User: The target is the helicase ATP-binding domain of human SMARCAL1. Its site is a largely hydrophobic surface of helices and neighboring loops, and the binder is an 81-residue minibinder.

Target: NFAIAKGGRLLLADDMGLGKTIQAICIAAFYRKEWPLLVVVPSSVRFTWEQAFLRWLPSLSPDCINVVVTGKDRLTAGLINIVSFDLLSKLEKQLKTPFKVVIIDESHFLKNSRTARCRAAMPVLKVAKRVILLSGTPAMSRPAELYTQIIAVKPT

Starting binder: SEDEEFFERLAQNVIRYLESQFSEIRELKAAGASKEKIDRMFRALRNLLAVFSAIAKAENQLDLKERVKDVFEKEADELAN

Model: All structures here, and every rise or fall in binding, are computed and have no measurement behind them.

User: The first candidate is R9->G/I55->V/E59->K. Binder R9 touches target P58 and hydrogen-bonds to S59, while the other two rest on target F30. What happens?

Model: Predicted affinity rises, making this the parent, the design that further changes build on. Positions 55 and 59 keep target F30, and binder L10 gains target C26 and W56. Removing arginine may let helix 1 settle differently, but no change is isolated.

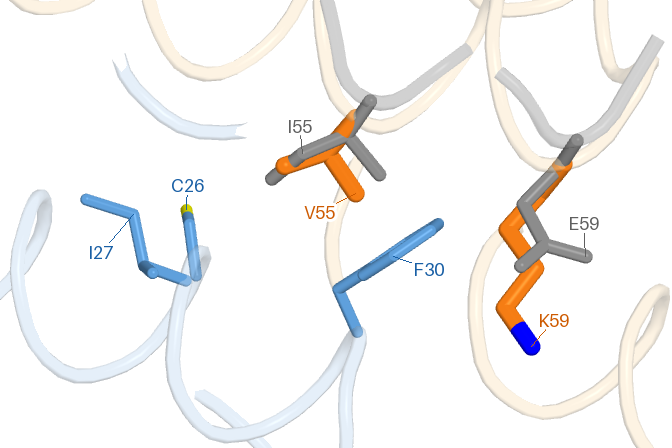
I55->V/E59->K near target C26, I27 and F30, with old side chains gray, new ones orange and target residues blue. These views use one predicted model apiece and draw its polar contacts as dashes; the description keeps to bonds found in a majority of the models.

User: What about F6->Q/N13->I/R40->F? Binder F6 sits against target A29, R32 and L57, binder N13 meets target R55 and W56, and binder R40 touches target M16.

Model: It comes out far behind in the prediction, with no reliable placement. Polar glutamine probably cannot replace the ring's hydrophobic packing, and isoleucine cannot make a side-chain hydrogen bond.

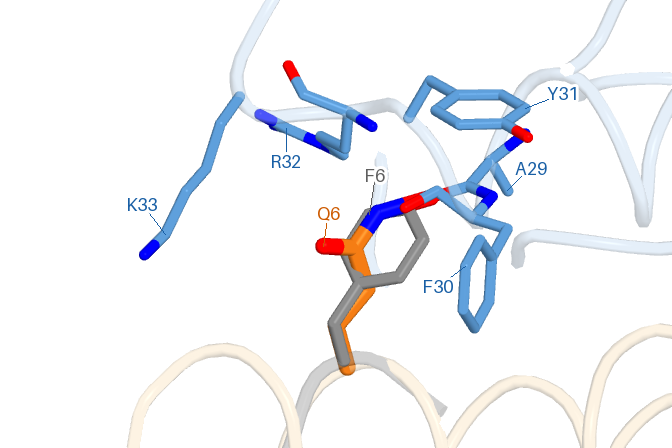
F6->Q near target A29 and R32, with the parent overlaid on the new pose.

User: And R40->Y/A58->I/K59->T? Binder R40 lies on target M16, the other two on target F30.

Model: Predicted affinity falls, so the parent stays. Tyrosine adds a hydrogen bond to the target M16 backbone, while isoleucine meets target I4 instead of F30. Bulk at position 58 may be the cost.

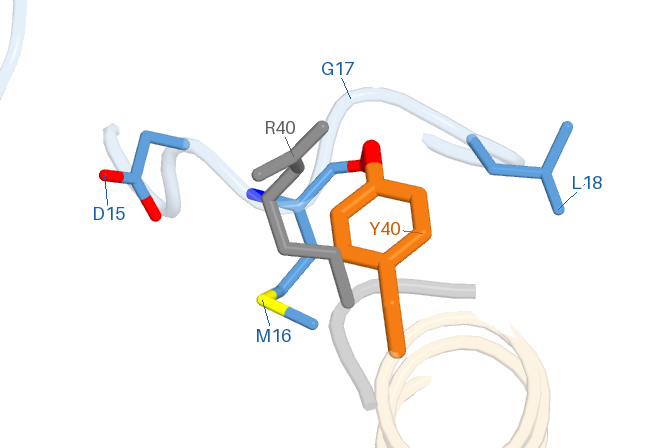
R40->Y near target M16 and L18.

User: What does A58->G do alone, removing the methyl group that touches target F30?

Model: Predicted affinity rises sharply, and this becomes the parent. Glycine only grazes target F30, and binder F6 gains target S59. Helix 2 may sit more comfortably without a side chain here, though the contacts hardly explain so large a gain.

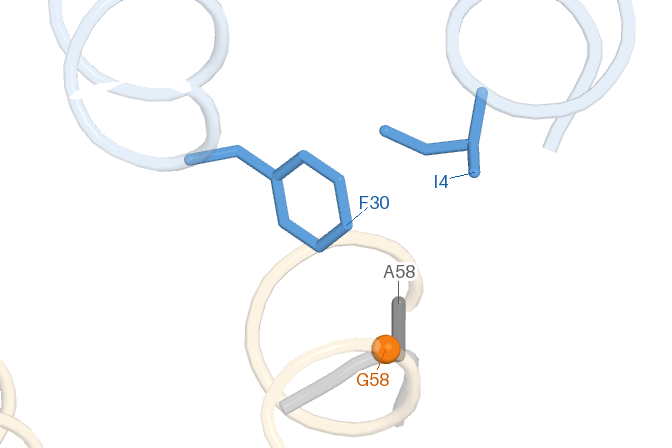
A58->G near target I4 and F30.

User: How about A44->S, where the alanine rests on target L18?

Model: The prediction is essentially level, and the change is not kept. Serine hydrogen-bonds to target D14 and touches M16, perhaps just repaying the cost of taking its hydroxyl out of water.

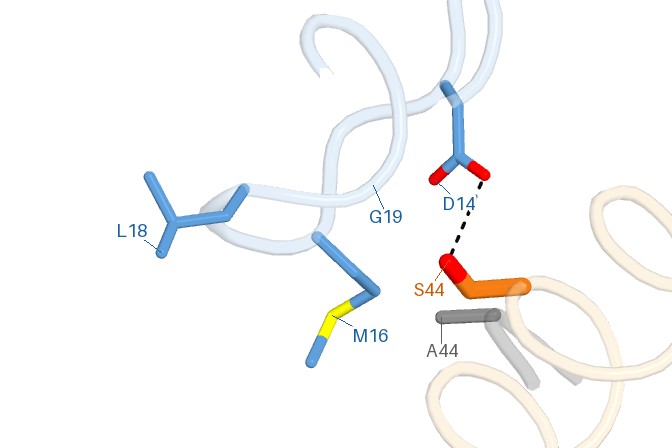
A44->S near target D14, M16 and L18.

User: Next is D3->E/F6->R/N13->R/K59->E. Binder D3 forms a salt bridge with target R32. Position 6 touches target A29, R32, L57 and S59, position 13 target R55 and W56, and position 59 target F30.

Model: Predicted affinity falls steeply, and no dependable pose emerges. Arginine at position 6 would put positive charge beside target R32 and on hydrophobic surface, a plausible cause among several.

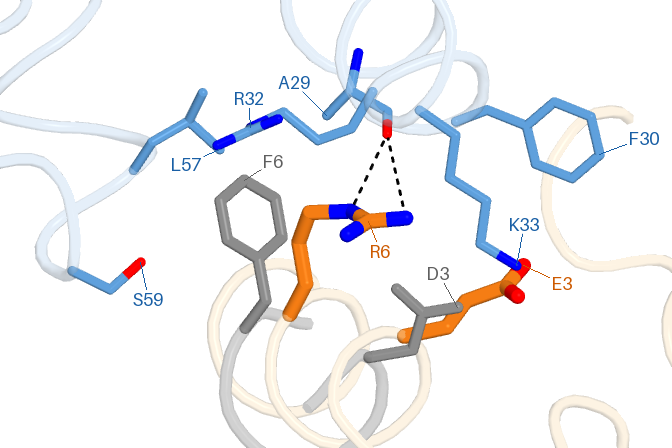
F6->R/D3->E near target A29, R32 and L57.

User: What of F7->W/N13->S/L18->F/K65->L? Binder F7 touches target A29, and binder N13 hydrogen-bonds to the target R55 backbone and lies against W56. The other two have no steady target contact.

Model: This candidate comes out ahead in the prediction and becomes the parent. Tryptophan and serine keep the same partners, while binder F6 trades target S59 for L60. Positions 18 and 65 remain off the interface and might help the fold, but the credit cannot be assigned.

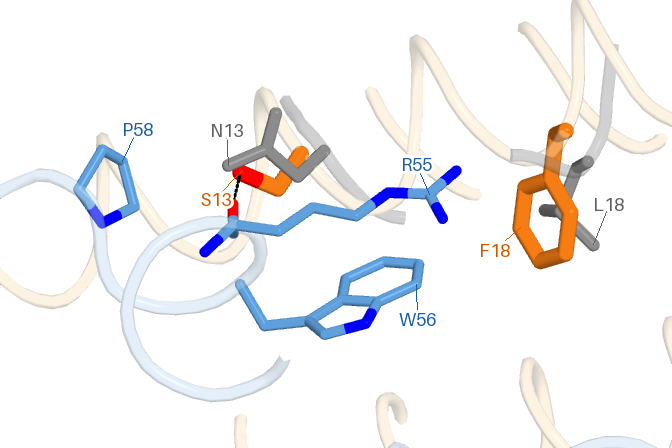
N13->S/L18->F, shown with target R55, W56 and P58.

User: And F6->R/A54->E/K59->E? Binder F6 now nestles among target A29, R32, L57 and L60. Position 54 touches target N1, and position 59 holds target F30 by packing and a backbone hydrogen bond.

Model: It lands far behind in the prediction, without a trustworthy pose. Putting charges at two nonpolar contacts probably hurts, and the charge reversal at position 59 may contribute.

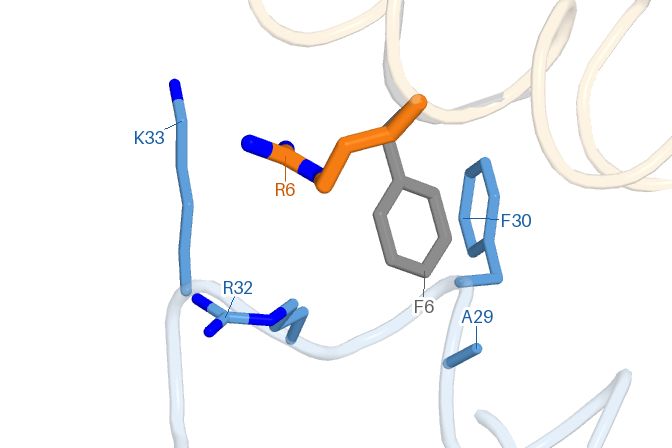
F6->R near target A29 and R32, with the parent overlaid on the new pose.

User: How does E5->N/G9->M/V55->D fare? Binder E5 brushes target S59, binder G9 skims target W56 and P58, and binder V55 presses on target C26 and F30.

Model: Predicted affinity falls a long way, and the binder's placement is uncertain. Burying aspartate against hydrophobic residues is the likeliest penalty.

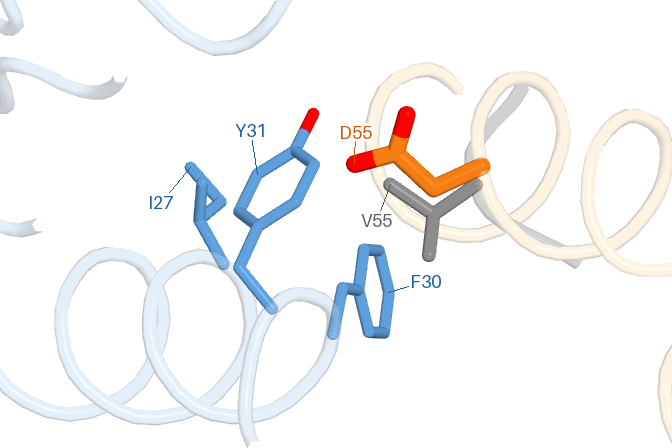
V55->D near target I27 and F30, with the parent overlaid on the new pose.

User: Consider W7->L/R43->S/V55->A. Binder W7 touches target A29, binder R43 has no steady partner, and binder V55 meets target C26 and F30.

Model: Predicted affinity hardly moves, so the parent stands. Leucine reaches target A29 and F30, serine grazes M16, and alanine keeps only F30. Small gains and losses may cancel.

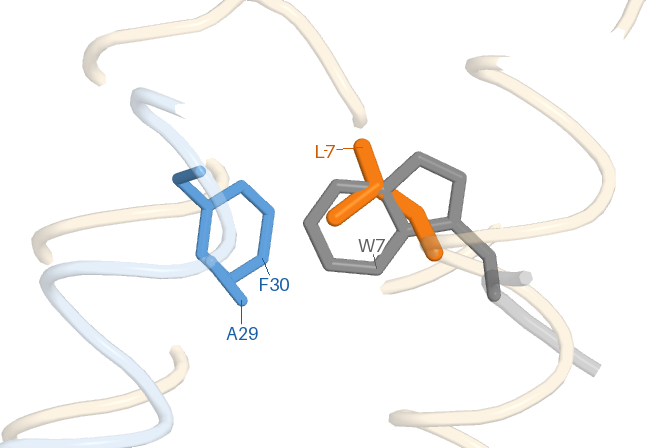
W7->L near target A29 and F30.

User: What about F6->G/M41->L/R43->W/A44->L? Binder F6 contacts target A29, R32, L57 and L60. Position 41 brushes target L18, position 44 rests on it, and position 43 is free.

Model: The prediction puts it far behind. Glycine merely skims target S59, and binder D3 loses its salt bridge. The leucines stay by target L18, and tryptophan grazes D14. Losing the ring at position 6 probably dominates, as in the other candidates lacking it.

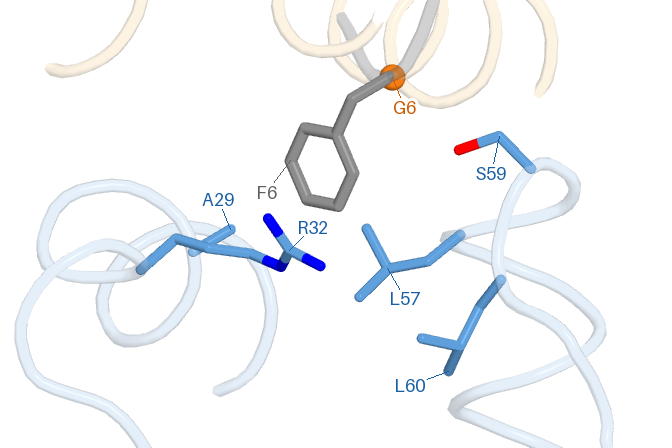
F6->G near target A29, R32, L57 and L60.

User: And G9->R/R43->Q/G58->E? Binder G9 lightly touches target W56 and P58, binder G58 does the same with target F30, and position 43 has no partner.

Model: There is a large fall in predicted affinity. Arginine meets target P58 and S59, and glutamate target I4 and F30, but binder F6, L10 and V55 each lose hydrophobic contact. Long side chains replacing the glycines may prop the helices away.

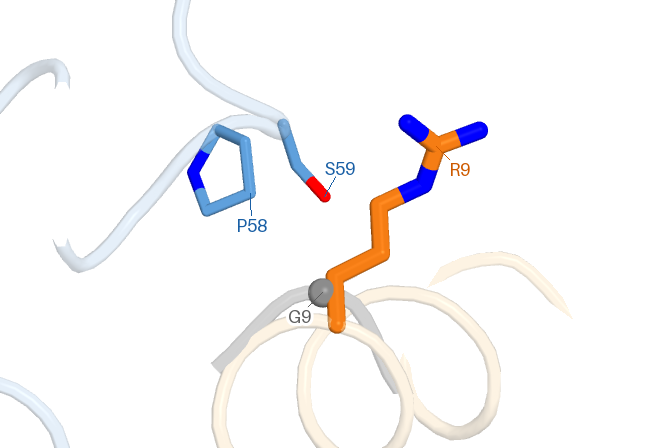
G9->R near target P58 and S59.

User: What does A50->L do? The alanine just reaches target N1.

Model: It ties with the parent in the prediction and is not kept. Leucine also only brushes target N1, suggesting an edge position with little to bury.

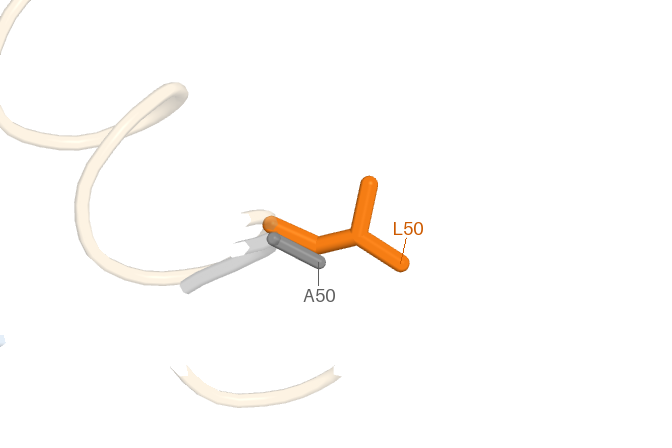
A50->L, with no target residue close enough to draw.

User: Next is W7->S/V55->I/G58->N/K59->V. Binder W7 touches target A29, and the others gather around target F30, with position 55 also on target C26.

Model: It comes out behind in the prediction. The pose shifts, serine loses target A29, and the other three reach toward target Y31. Binder D3 loses its salt bridge and binder S13 its hydrogen bond. Shrinking position 7 while filling position 58 may unseat the binder.

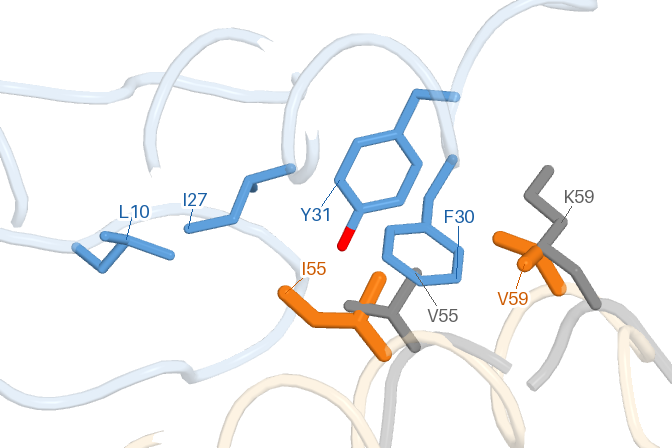
V55->I/K59->V near target I27, F30 and Y31, with the parent overlaid on the new pose.

User: How about E2->Q/R40->L/A44->I/K59->T? Binder E2 has no steady contact. Position 40 skims target D15, M16 and L18, position 44 rests on target L18, and position 59 holds target F30.

Model: Predicted affinity is about unchanged, and the parent remains. Leucine settles on target M16, and isoleucine grazes that loop. Threonine keeps target F30 without the hydrogen bond, so that bond may be dispensable.

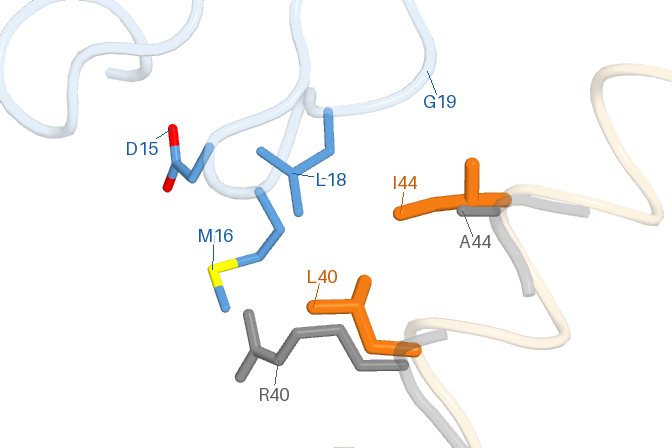
A44->I/R40->L near target D15, M16 and L18.

User: And A44->I alone, replacing the alanine on target L18?

Model: The two are level in the prediction, so alanine stays. Isoleucine lies against target M16 instead, apparently exchanging one loop contact for another.

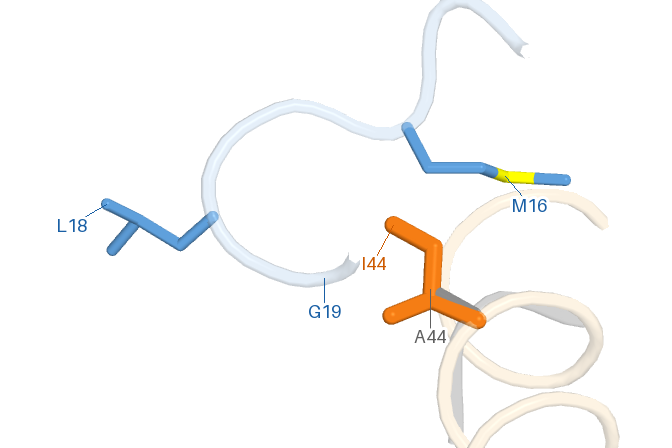
A44->I near target M16, L18 and G19.

User: Which design is best overall?

Model: The one carrying F7->W/R9->G/N13->S/L18->F/I55->V/A58->G/E59->K/K65->L comes out far ahead of the start in the prediction, with a confidently modelled interface.

Final binder: SEDEEFWEGLAQSVIRYFESQFSEIRELKAAGASKEKIDRMFRALRNLLAVFSAVAKGKNQLDLLERVKDVFEKEADELAN

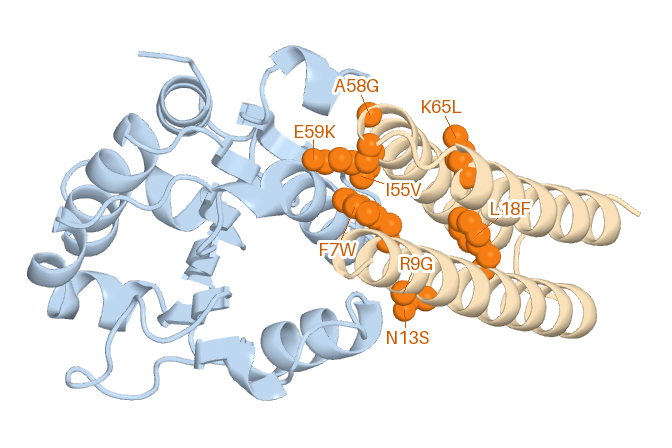
The final complex, with the target pale blue, the binder pale orange and side chains that differ from the start as orange spheres.

User: What does this target want from a binder?

Model: The predictions favor two helices presenting a hydrophobic face. On helix 1, they favor phenylalanine at position 6 against target A29, R32, L57 and L60, although it is never changed alone. Hydrophobic residues at 7, 10 and 17 support it, along with aspartate at 3 for target R32 and a small hydrogen-bonding residue at 13 for the target R55 backbone.

On helix 2, aliphatic binder L48, V51 and V55 cover target I22, Q23, C26, I27 and F30, with binder K59 also on that ring. Glycine at 58 is the clearest single gain, while changes at 44 and 50 make little difference. The predictions favor avoiding any loss of binder F6, charge at 55, and bulk at 58 and possibly 9.